# Designing a minibinder against an actinomycete carrier domain

How can a small helical protein cover a surface on which greasy methionine, leucine and aromatic side chains lie among hydroxyl groups and charges? The first kind favors burial, while the second needs water or a polar partner. This was the problem posed by a site on a carrier domain-containing protein from Actinomycetes.

Target sequence: MSSETGTPAVDGAETATEKTVAEVWVEVLKKDTFSTSDDFFAVGGNSMLATLATYKLREKFDKELPLMMVFENPTVTELAKAIDEFVAGDE

Starting binder, 64 residues: LSEKELRKIRKSLPIARAMYIDLTSELREMKKNGDDDEETKQILIREIKYLKGLIEELERELAQ

Modelled complex:
Amino acid sequence: MSSETGTPAVDGAETATEKTVAEVWVEVLKKDTFSTSDDFFAVGGNSMLATLATYKLREKFDKELPLMMVFENPTVTELAKAIDEFVAGDE
Amino acid sequence: LSEKELRKIRKSLPIARAMYIDLTSELREMKKNGDDDEETKQILIREIKYLKGLIEELERELAQ
């Protein structure tokens, strides 16, 4: 059961992938004060946090998501779309 | 290489360099502080090695 009541409020998270990305970002940033259009690095992210986020996302999706994906797609919306395309293209 | 690919490499190279510097600094700091999060240290070691290889490859491609 998802614990979304009282959990991180990521404005505009519409898909399961976006919710998962947002949850990972909350875990690595240790805050939930961002929207799906905010840049990871503008809200306190850095290279180490992006690396840790990538490894958490690899576990969540069971895919070898490239490290540079977060840097090329630095918002929840962009990253979720890139992940969905990566997972879909892998088949 | 196409012009599109060259522009992508020129965008990626400074990012990879900055990440390499940041991750090596973080790993050094973890070791200095006696941090026992071995999993995170191994993640950093793996990605630092990957970034070094990527930087060298991209530099080689731009030099041609």
């Amino acid at each position: 059961m998802s614990s979304e009541t009282g959990t991180p409020a990521v404005d505009g998270a519409e898909t399961a992938t976006e919710k998962t990305v947002a949850e990972v970002w909350v875990e690595v940033l240790k805050k939930d004060t961002f929207s799906t259009s905010d840049d990871f690095f503008a809200v306190g992210g850095n290279s180490m946090l992006a690396t840790l986020a990538t490894y958490k996302l690899r576990e969540k999706f069971d895919k070898e998501l490239p490290l540079m994906m977060v840097f090329e797609n630095p918002t929840v919306t962009e990253l979720a779309k890139a992940i969905d395309e990566f997972v879909a293209g892998d088949e | 290489l196409s012009e599109k690919e060259l522009r992508k490499i020129r965008k990626s190279l400074p990012i990879a360099r900055a990440m390499y510097i940041d991750l090596t600094s973080e790993l050094r700091e973890m070791k200095k502080n006696g941090d026992d999060d071995e999993e995170t240290k191994q993640i950093l070691i793996r990605e630092i090695k990957y970034l070094k290889g990527l930087i060298e490859e991209l530099e080689r491609e731009l030099a041609q």

All structures and binding effects described here were predicted by computation rather than measured. The binder faced the target with two helices. In each round a script changed the working design, meaning the best binder so far.

## Round 1

Changing leucine 23 to asparagine replaced a first-helix side chain that rested against target Ser47. The predicted interaction suffered, and the change was dropped. The variant could not be placed reliably on the target; a polar amide may be a poor substitute for leucine's nonpolar surface here.

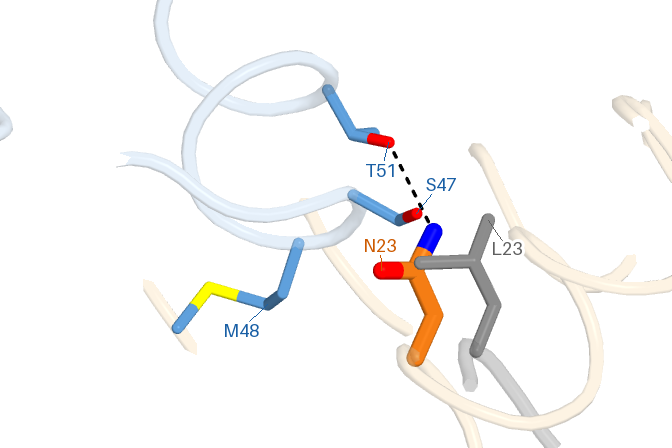
Leucine 23 to asparagine near target Ser47, Met48 and Thr51, with the old side chain gray, the new one orange and target residues blue. The close-ups each come from a single predicted structure, whose polar contacts are dashed; the discussion ignores those that don't recur across predictions.

## Round 2

On the second helix, leucine 51 to phenylalanine altered a contact with target Leu67. Relative to the working design, this was predicted to be detrimental, so leucine stayed. No dependable binding arrangement emerged, leaving no contacts to explain the loss.

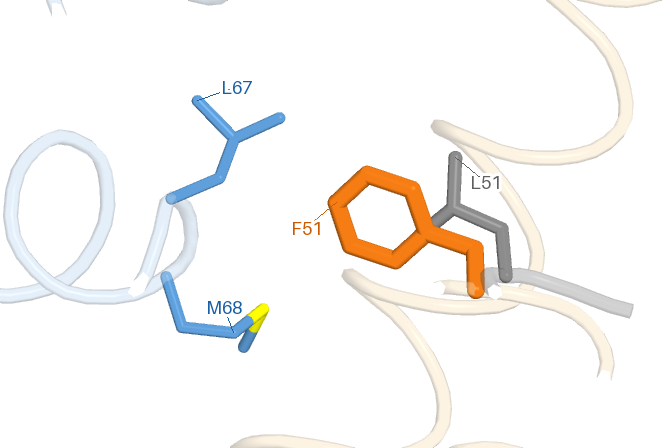
Leucine 51 to phenylalanine beside target Leu67 and Met68.

## Round 3

This round combined methionine 19 to leucine, aspartate 22 to proline and glutamate 47 to aspartate. Met19 had touched target Leu67 and Phe71, and Asp22 had hydrogen-bonded to target Ser47. Glu47 had met target Thr51 and Leu67 and formed a salt bridge with Arg58.

The computed result was a loss of binding, and the set was discarded. The variant's placement was uncertain. Proline can disrupt a helix and aspartate has less reach than glutamate, but neither effect was isolated.

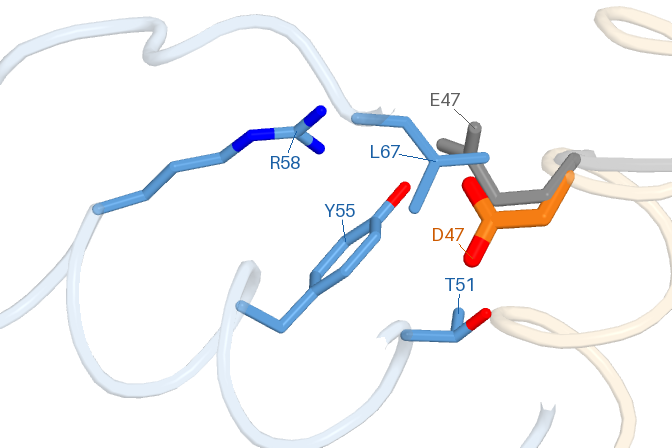
Glutamate 47 to aspartate, overlaid on the earlier design's pose, near target Thr51, Tyr55, Arg58 and Leu67.

## Round 4

Isoleucine 43 to glycine and glutamate 47 to tyrosine replaced the partners of target Tyr55 and Arg58, respectively. The variant was predicted to engage the target far less strongly than the working design and was set aside. It had no trustworthy bound structure. Glycine may have cost both packing and helix stability, though tyrosine could also have contributed.

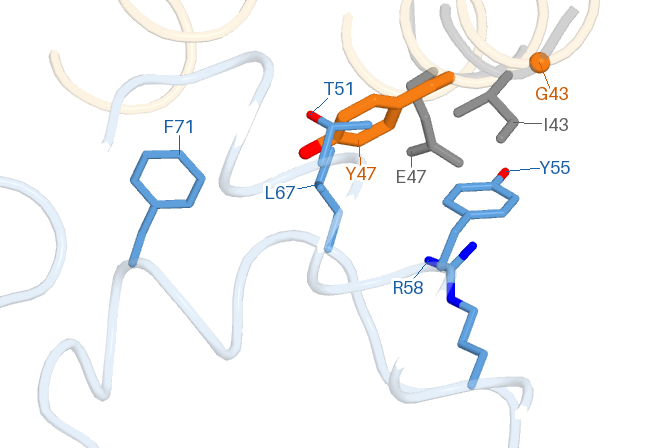
Isoleucine 43 to glycine and glutamate 47 to tyrosine, overlaid on the earlier pose, near target Tyr55, Arg58 and Leu67.

## Round 5

Isoleucine 15 to leucine came with aspartate 22 to threonine. Ile15 had lain against target Met68 and Phe71, and Asp22 against target Ser47. The result was a looser predicted binder, which was not kept. With no reliable model of the complex, the cause remained unclear.

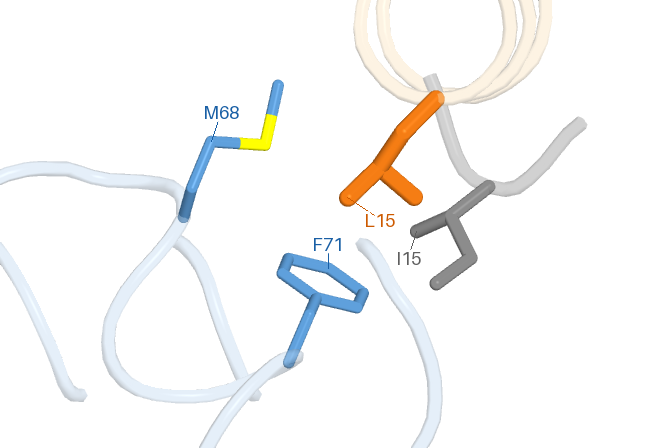
Isoleucine 15 to leucine beside target Met68 and Phe71.

## Round 6

Isoleucine 43 to tyrosine and glutamate 47 to methionine again altered the residues facing target Tyr55 and Arg58. The modelled interaction suffered badly, and neither change was retained. The binding geometry was unresolved, so added bulk at 43 and lost charge at 47 were only possible causes.

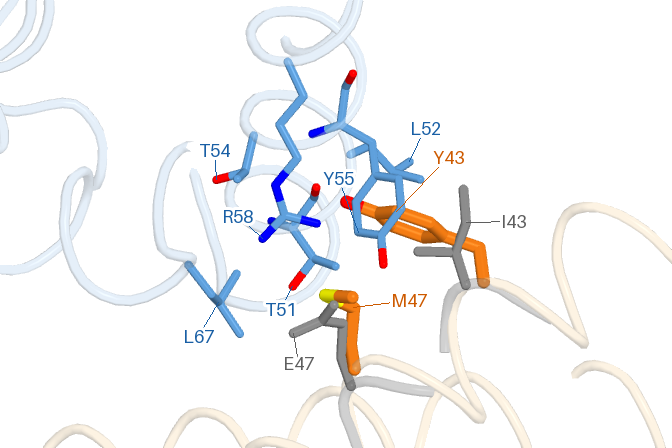
Isoleucine 43 to tyrosine and glutamate 47 to methionine, overlaid on the earlier pose, near target Leu52, Tyr55 and Arg58.

## Round 7

The changes were leucine 23 to methionine, glutamate 26 to aspartate and glutamate 39 to isoleucine. Leu23 had touched target Ser47 and Glu26 target Met48, while Glu39 had no lasting partner. Together they were predicted to harm binding, and the starting design stood. The variant found no convincing placement, and the loss could not be assigned to one change.

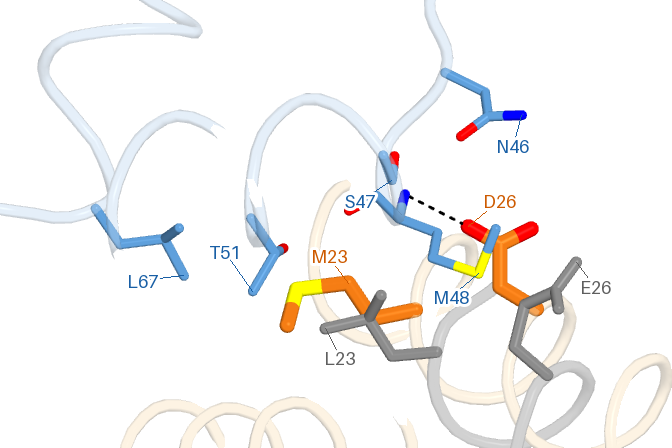
Leucine 23 to methionine and glutamate 26 to aspartate near target Ser47, Met48 and Thr51.

## Round 8

Methionine 19 to valine was paired with tyrosine 50 to leucine. Met19 had reached target Leu67 and Phe71, whereas Tyr50 made no consistent contact. The computed result was a large gain in binding, and both changes entered the working design.

Val19 kept only the contact with target Phe71. Binder Leu51 gained target Met68, and binder Glu47 lost target Thr51. Compact valine may have let the helices seat better, but Leu50, though also without a steady contact, could have helped indirectly.

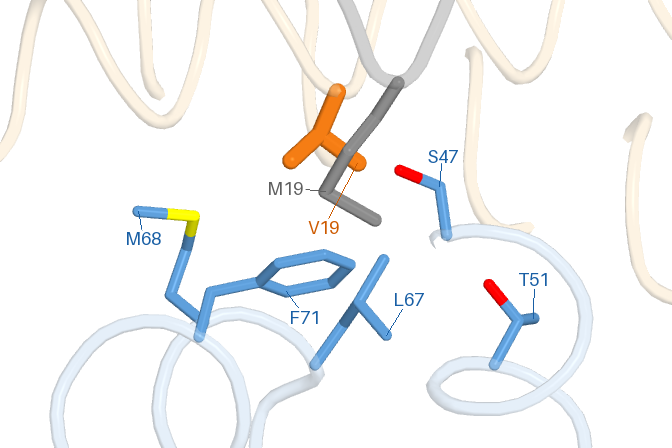
Methionine 19 to valine near target Ser47, Leu67, Met68 and Phe71.

## Round 9

Valine 19 to phenylalanine enlarged the side chain facing target Phe71. In the model, this variant engaged the target less strongly than the working design, so valine remained.

The ring reached target Ser47, Leu67, Met68 and Phe71. However, hydrogen bonds from binder Ser12 to target Glu72 and from binder Arg46 to target Tyr55 disappeared, as did binder Ala16's contact with target Met68. The bulk probably shifted the binder, buying local packing at a cost elsewhere.

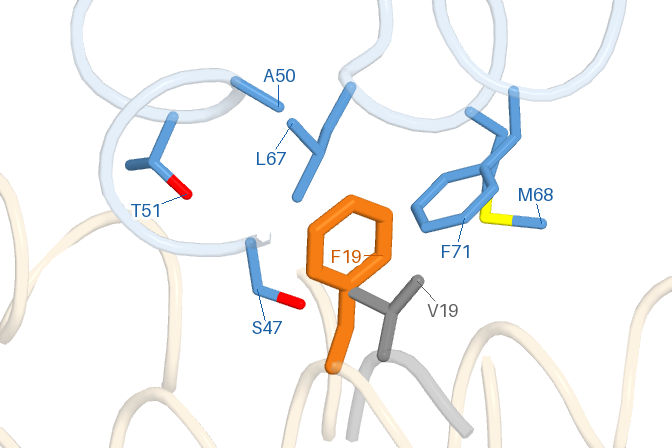
Valine 19 to phenylalanine among target Ser47, Leu67, Met68 and Phe71.

## Round 10

Leucine 51 to alanine shortened a side chain lying against target Leu67 and Met68. The resulting binder was predicted to be much looser and was rejected. Ala51 made no steady contact, and binder Glu47 regained target Thr51 but lost a hydrogen bond to target Tyr55. A methyl group was probably too short to reach this nonpolar patch.

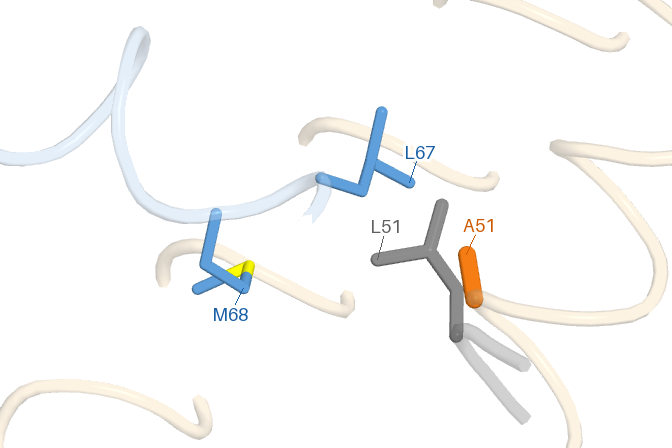
Leucine 51 to alanine beside target Leu67 and Met68.

## Round 11

This round brought serine 12 to arginine, glutamine 42 to arginine and glutamate 47 to phenylalanine. Ser12 had hydrogen-bonded to target Glu72, and Gln42 had no regular partner. Glu47 had touched target Leu67, hydrogen-bonded to Tyr55 and paired with Arg58. The predicted interaction benefited, and all three changes were carried forward.

Arg12 formed a salt bridge with target Glu72, Arg42 made no steady contact, and Phe47 lay against target Thr51, Tyr55, Leu67 and Phe71. Binder Ile43, Leu44 and Leu50 gained packing, while binder Arg46 lost polar contacts and Leu51 loosened from target Met68. Either the new charge pair or the broader packing could explain the gain.

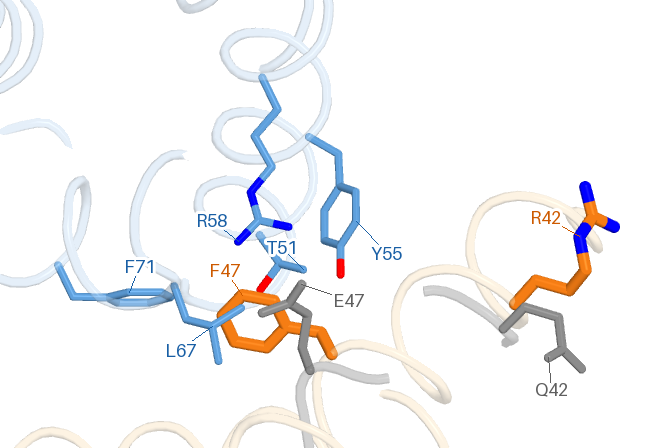
Glutamate 47 to phenylalanine and glutamine 42 to arginine, with target Thr51, Tyr55, Leu67 and Phe71.

## Round 12

Aspartate 22 to asparagine and phenylalanine 47 to serine replaced the hydrogen-bond partner of target Ser47 and the ring spanning target Thr51, Tyr55, Leu67 and Phe71. The pair was predicted to be roughly neutral, and the working design was left unchanged.

Asn22 preserved its hydrogen bond, and the binder's new serine made one to target Tyr55. Binder Leu51 and Leu54 gained contacts as Leu44 and Leu50 lost some. These trades may have balanced, suggesting that a ring at binder position 47 was not essential.

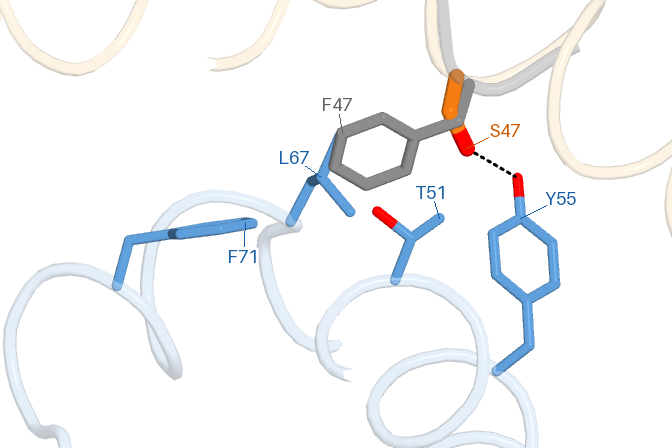
Phenylalanine 47 to serine near target Thr51, Tyr55, Leu67 and Phe71.

## Round 13

Arginine 12 to isoleucine accompanied leucine 23 to aspartate. Arg12 had paired with target Glu72, and Leu23 had covered target Ser47 and Met48. Computed binding showed a large loss, and both changes were dropped.

Ile12 touched target Met68 and Glu72 without a salt bridge, Asp23 hydrogen-bonded to target Thr51, and binder Phe47 lost target Tyr55 and Phe71. Partly burying a carboxylate and removing a charge pair were both plausible costs.

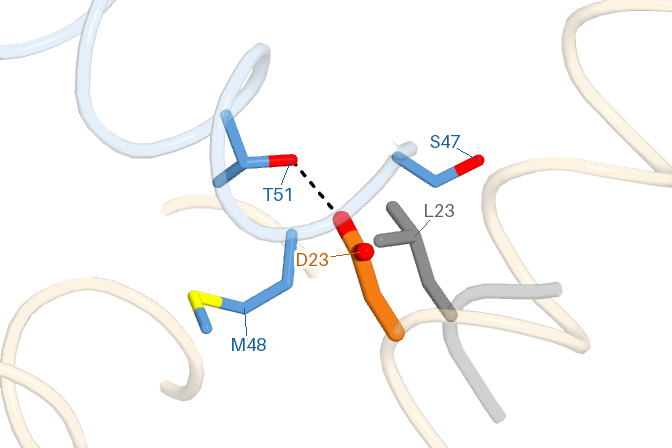
Leucine 23 to aspartate near target Ser47, Met48 and Thr51.

## Round 14

Leucine 23 to lysine and leucine 44 to serine altered two neighbors of target Met48, which also touched target Ser47 and Thr51, respectively. The variant was expected to engage the target far less strongly and was not adopted. No credible complex was obtained, perhaps because target Met48 lost nonpolar cover from both helices.

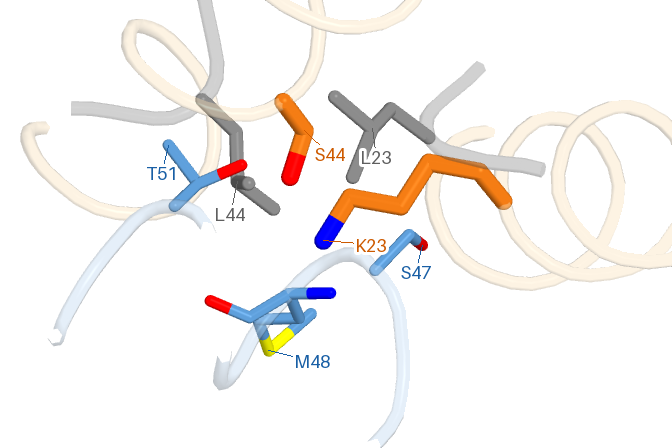
Leucine 23 to lysine and leucine 44 to serine near target Ser47, Met48 and Thr51.

## Round 15

Leucine 44 to phenylalanine was tried alone, at a position touching target Met48 and Thr51. It gave a much looser predicted binder, so leucine was retained. Phe44 kept both contacts and added target Leu52. The contacts did not explain the loss, although a rigid ring may have fitted the space poorly.

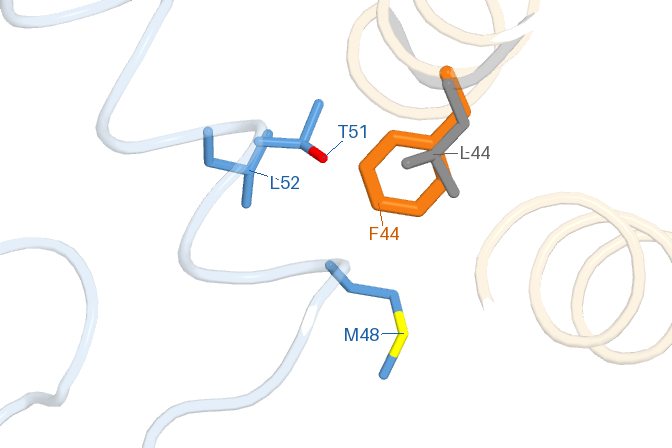
Leucine 44 to phenylalanine beside target Met48, Thr51 and Leu52.

## Round 16

Leucine 23 to glutamine changed only the side chain over target Ser47 and Met48. The predicted interaction suffered greatly, and leucine stayed. Gln23 hydrogen-bonded to target Ser47, including its backbone, and to Thr51, but lost target Met48. The new bonds probably could not repay the cost of taking an amide out of water and giving up nonpolar packing.

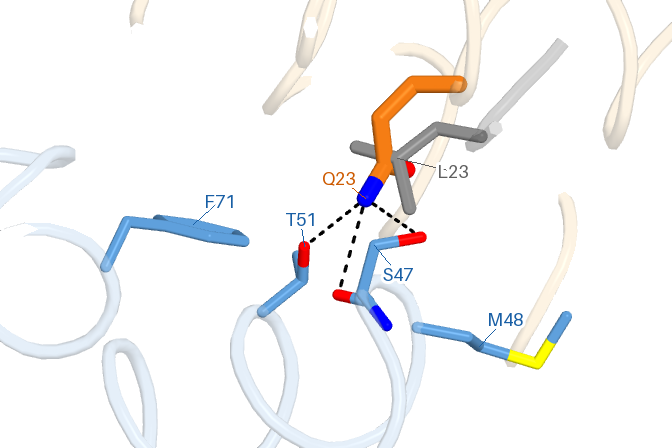
Leucine 23 to glutamine near target Ser47, Met48, Thr51 and Phe71.

## Round 17

Leucine 51 to tyrosine replaced a residue that by now only grazed target Leu67 and Met68. The change was predicted to be beneficial and joined the working design.

Tyr51 rested on target Leu67 and hydrogen-bonded to its backbone. Nearby packing shifted, with binder Ile15 gaining target Phe71 and binder Leu44 losing target Thr51, among other exchanges. Target Leu67 lies in a loop, where backbone groups are often free to bond. The hydroxyl may explain why tyrosine helped where phenylalanine had not, although round 2 used a different working design.

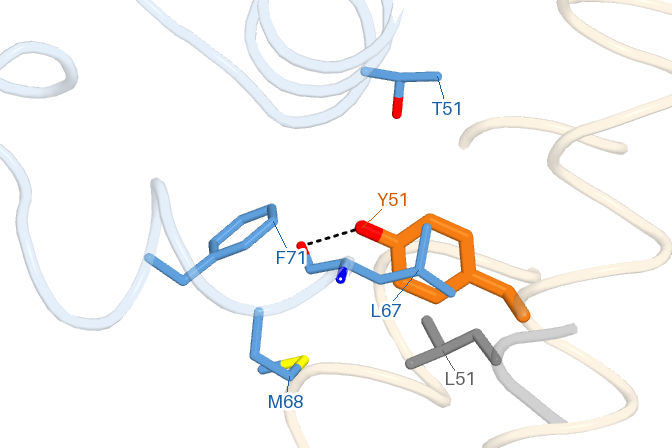
Leucine 51 to tyrosine near target Leu67, Met68 and Phe71.

## What the predictions favor

The best design overall came from round 17 and was predicted to bind far better than the start, with a confidently modelled interface. It carried Arg12, Val19, Arg42, Phe47, Leu50 and Tyr51.

Final sequence: LSEKELRKIRKRLPIARAVYIDLTSELREMKKNGDDDEETKRILIRFIKLYKGLIEELERELAQ

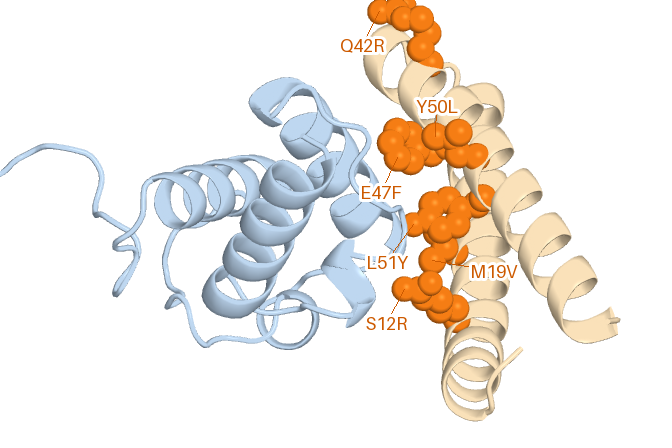
The final complex, with the target pale blue, the binder pale orange and side chains that differ from the start as orange spheres.

The predictions favor a closely fitted nonpolar core. Leucines at binder positions 23 and 44 cover target Met48, isoleucine at 15 and a compact valine at 19 meet target Phe71, and isoleucine at 43 meets target Leu52 and Tyr55. Position 51 needs enough length to reach target Leu67, preferably with tyrosine's hydroxyl for the backbone, and is flanked by leucines at 50 and 54.

Support for the other positions is less direct because their changes came in groups. The favored design has a positive charge at 12 for target Glu72 and a hydrogen-bonding side chain at 22 for target Ser47. Binder position 47 accepts phenylalanine, or serine alongside Asn22.

The predictions argue against polar or charged residues at 23, phenylalanine at 19 or 44, alanine at 51, and probably proline or glycine within the helices. Extra contacts or hydrogen bonds are best avoided when they displace packing that already fits.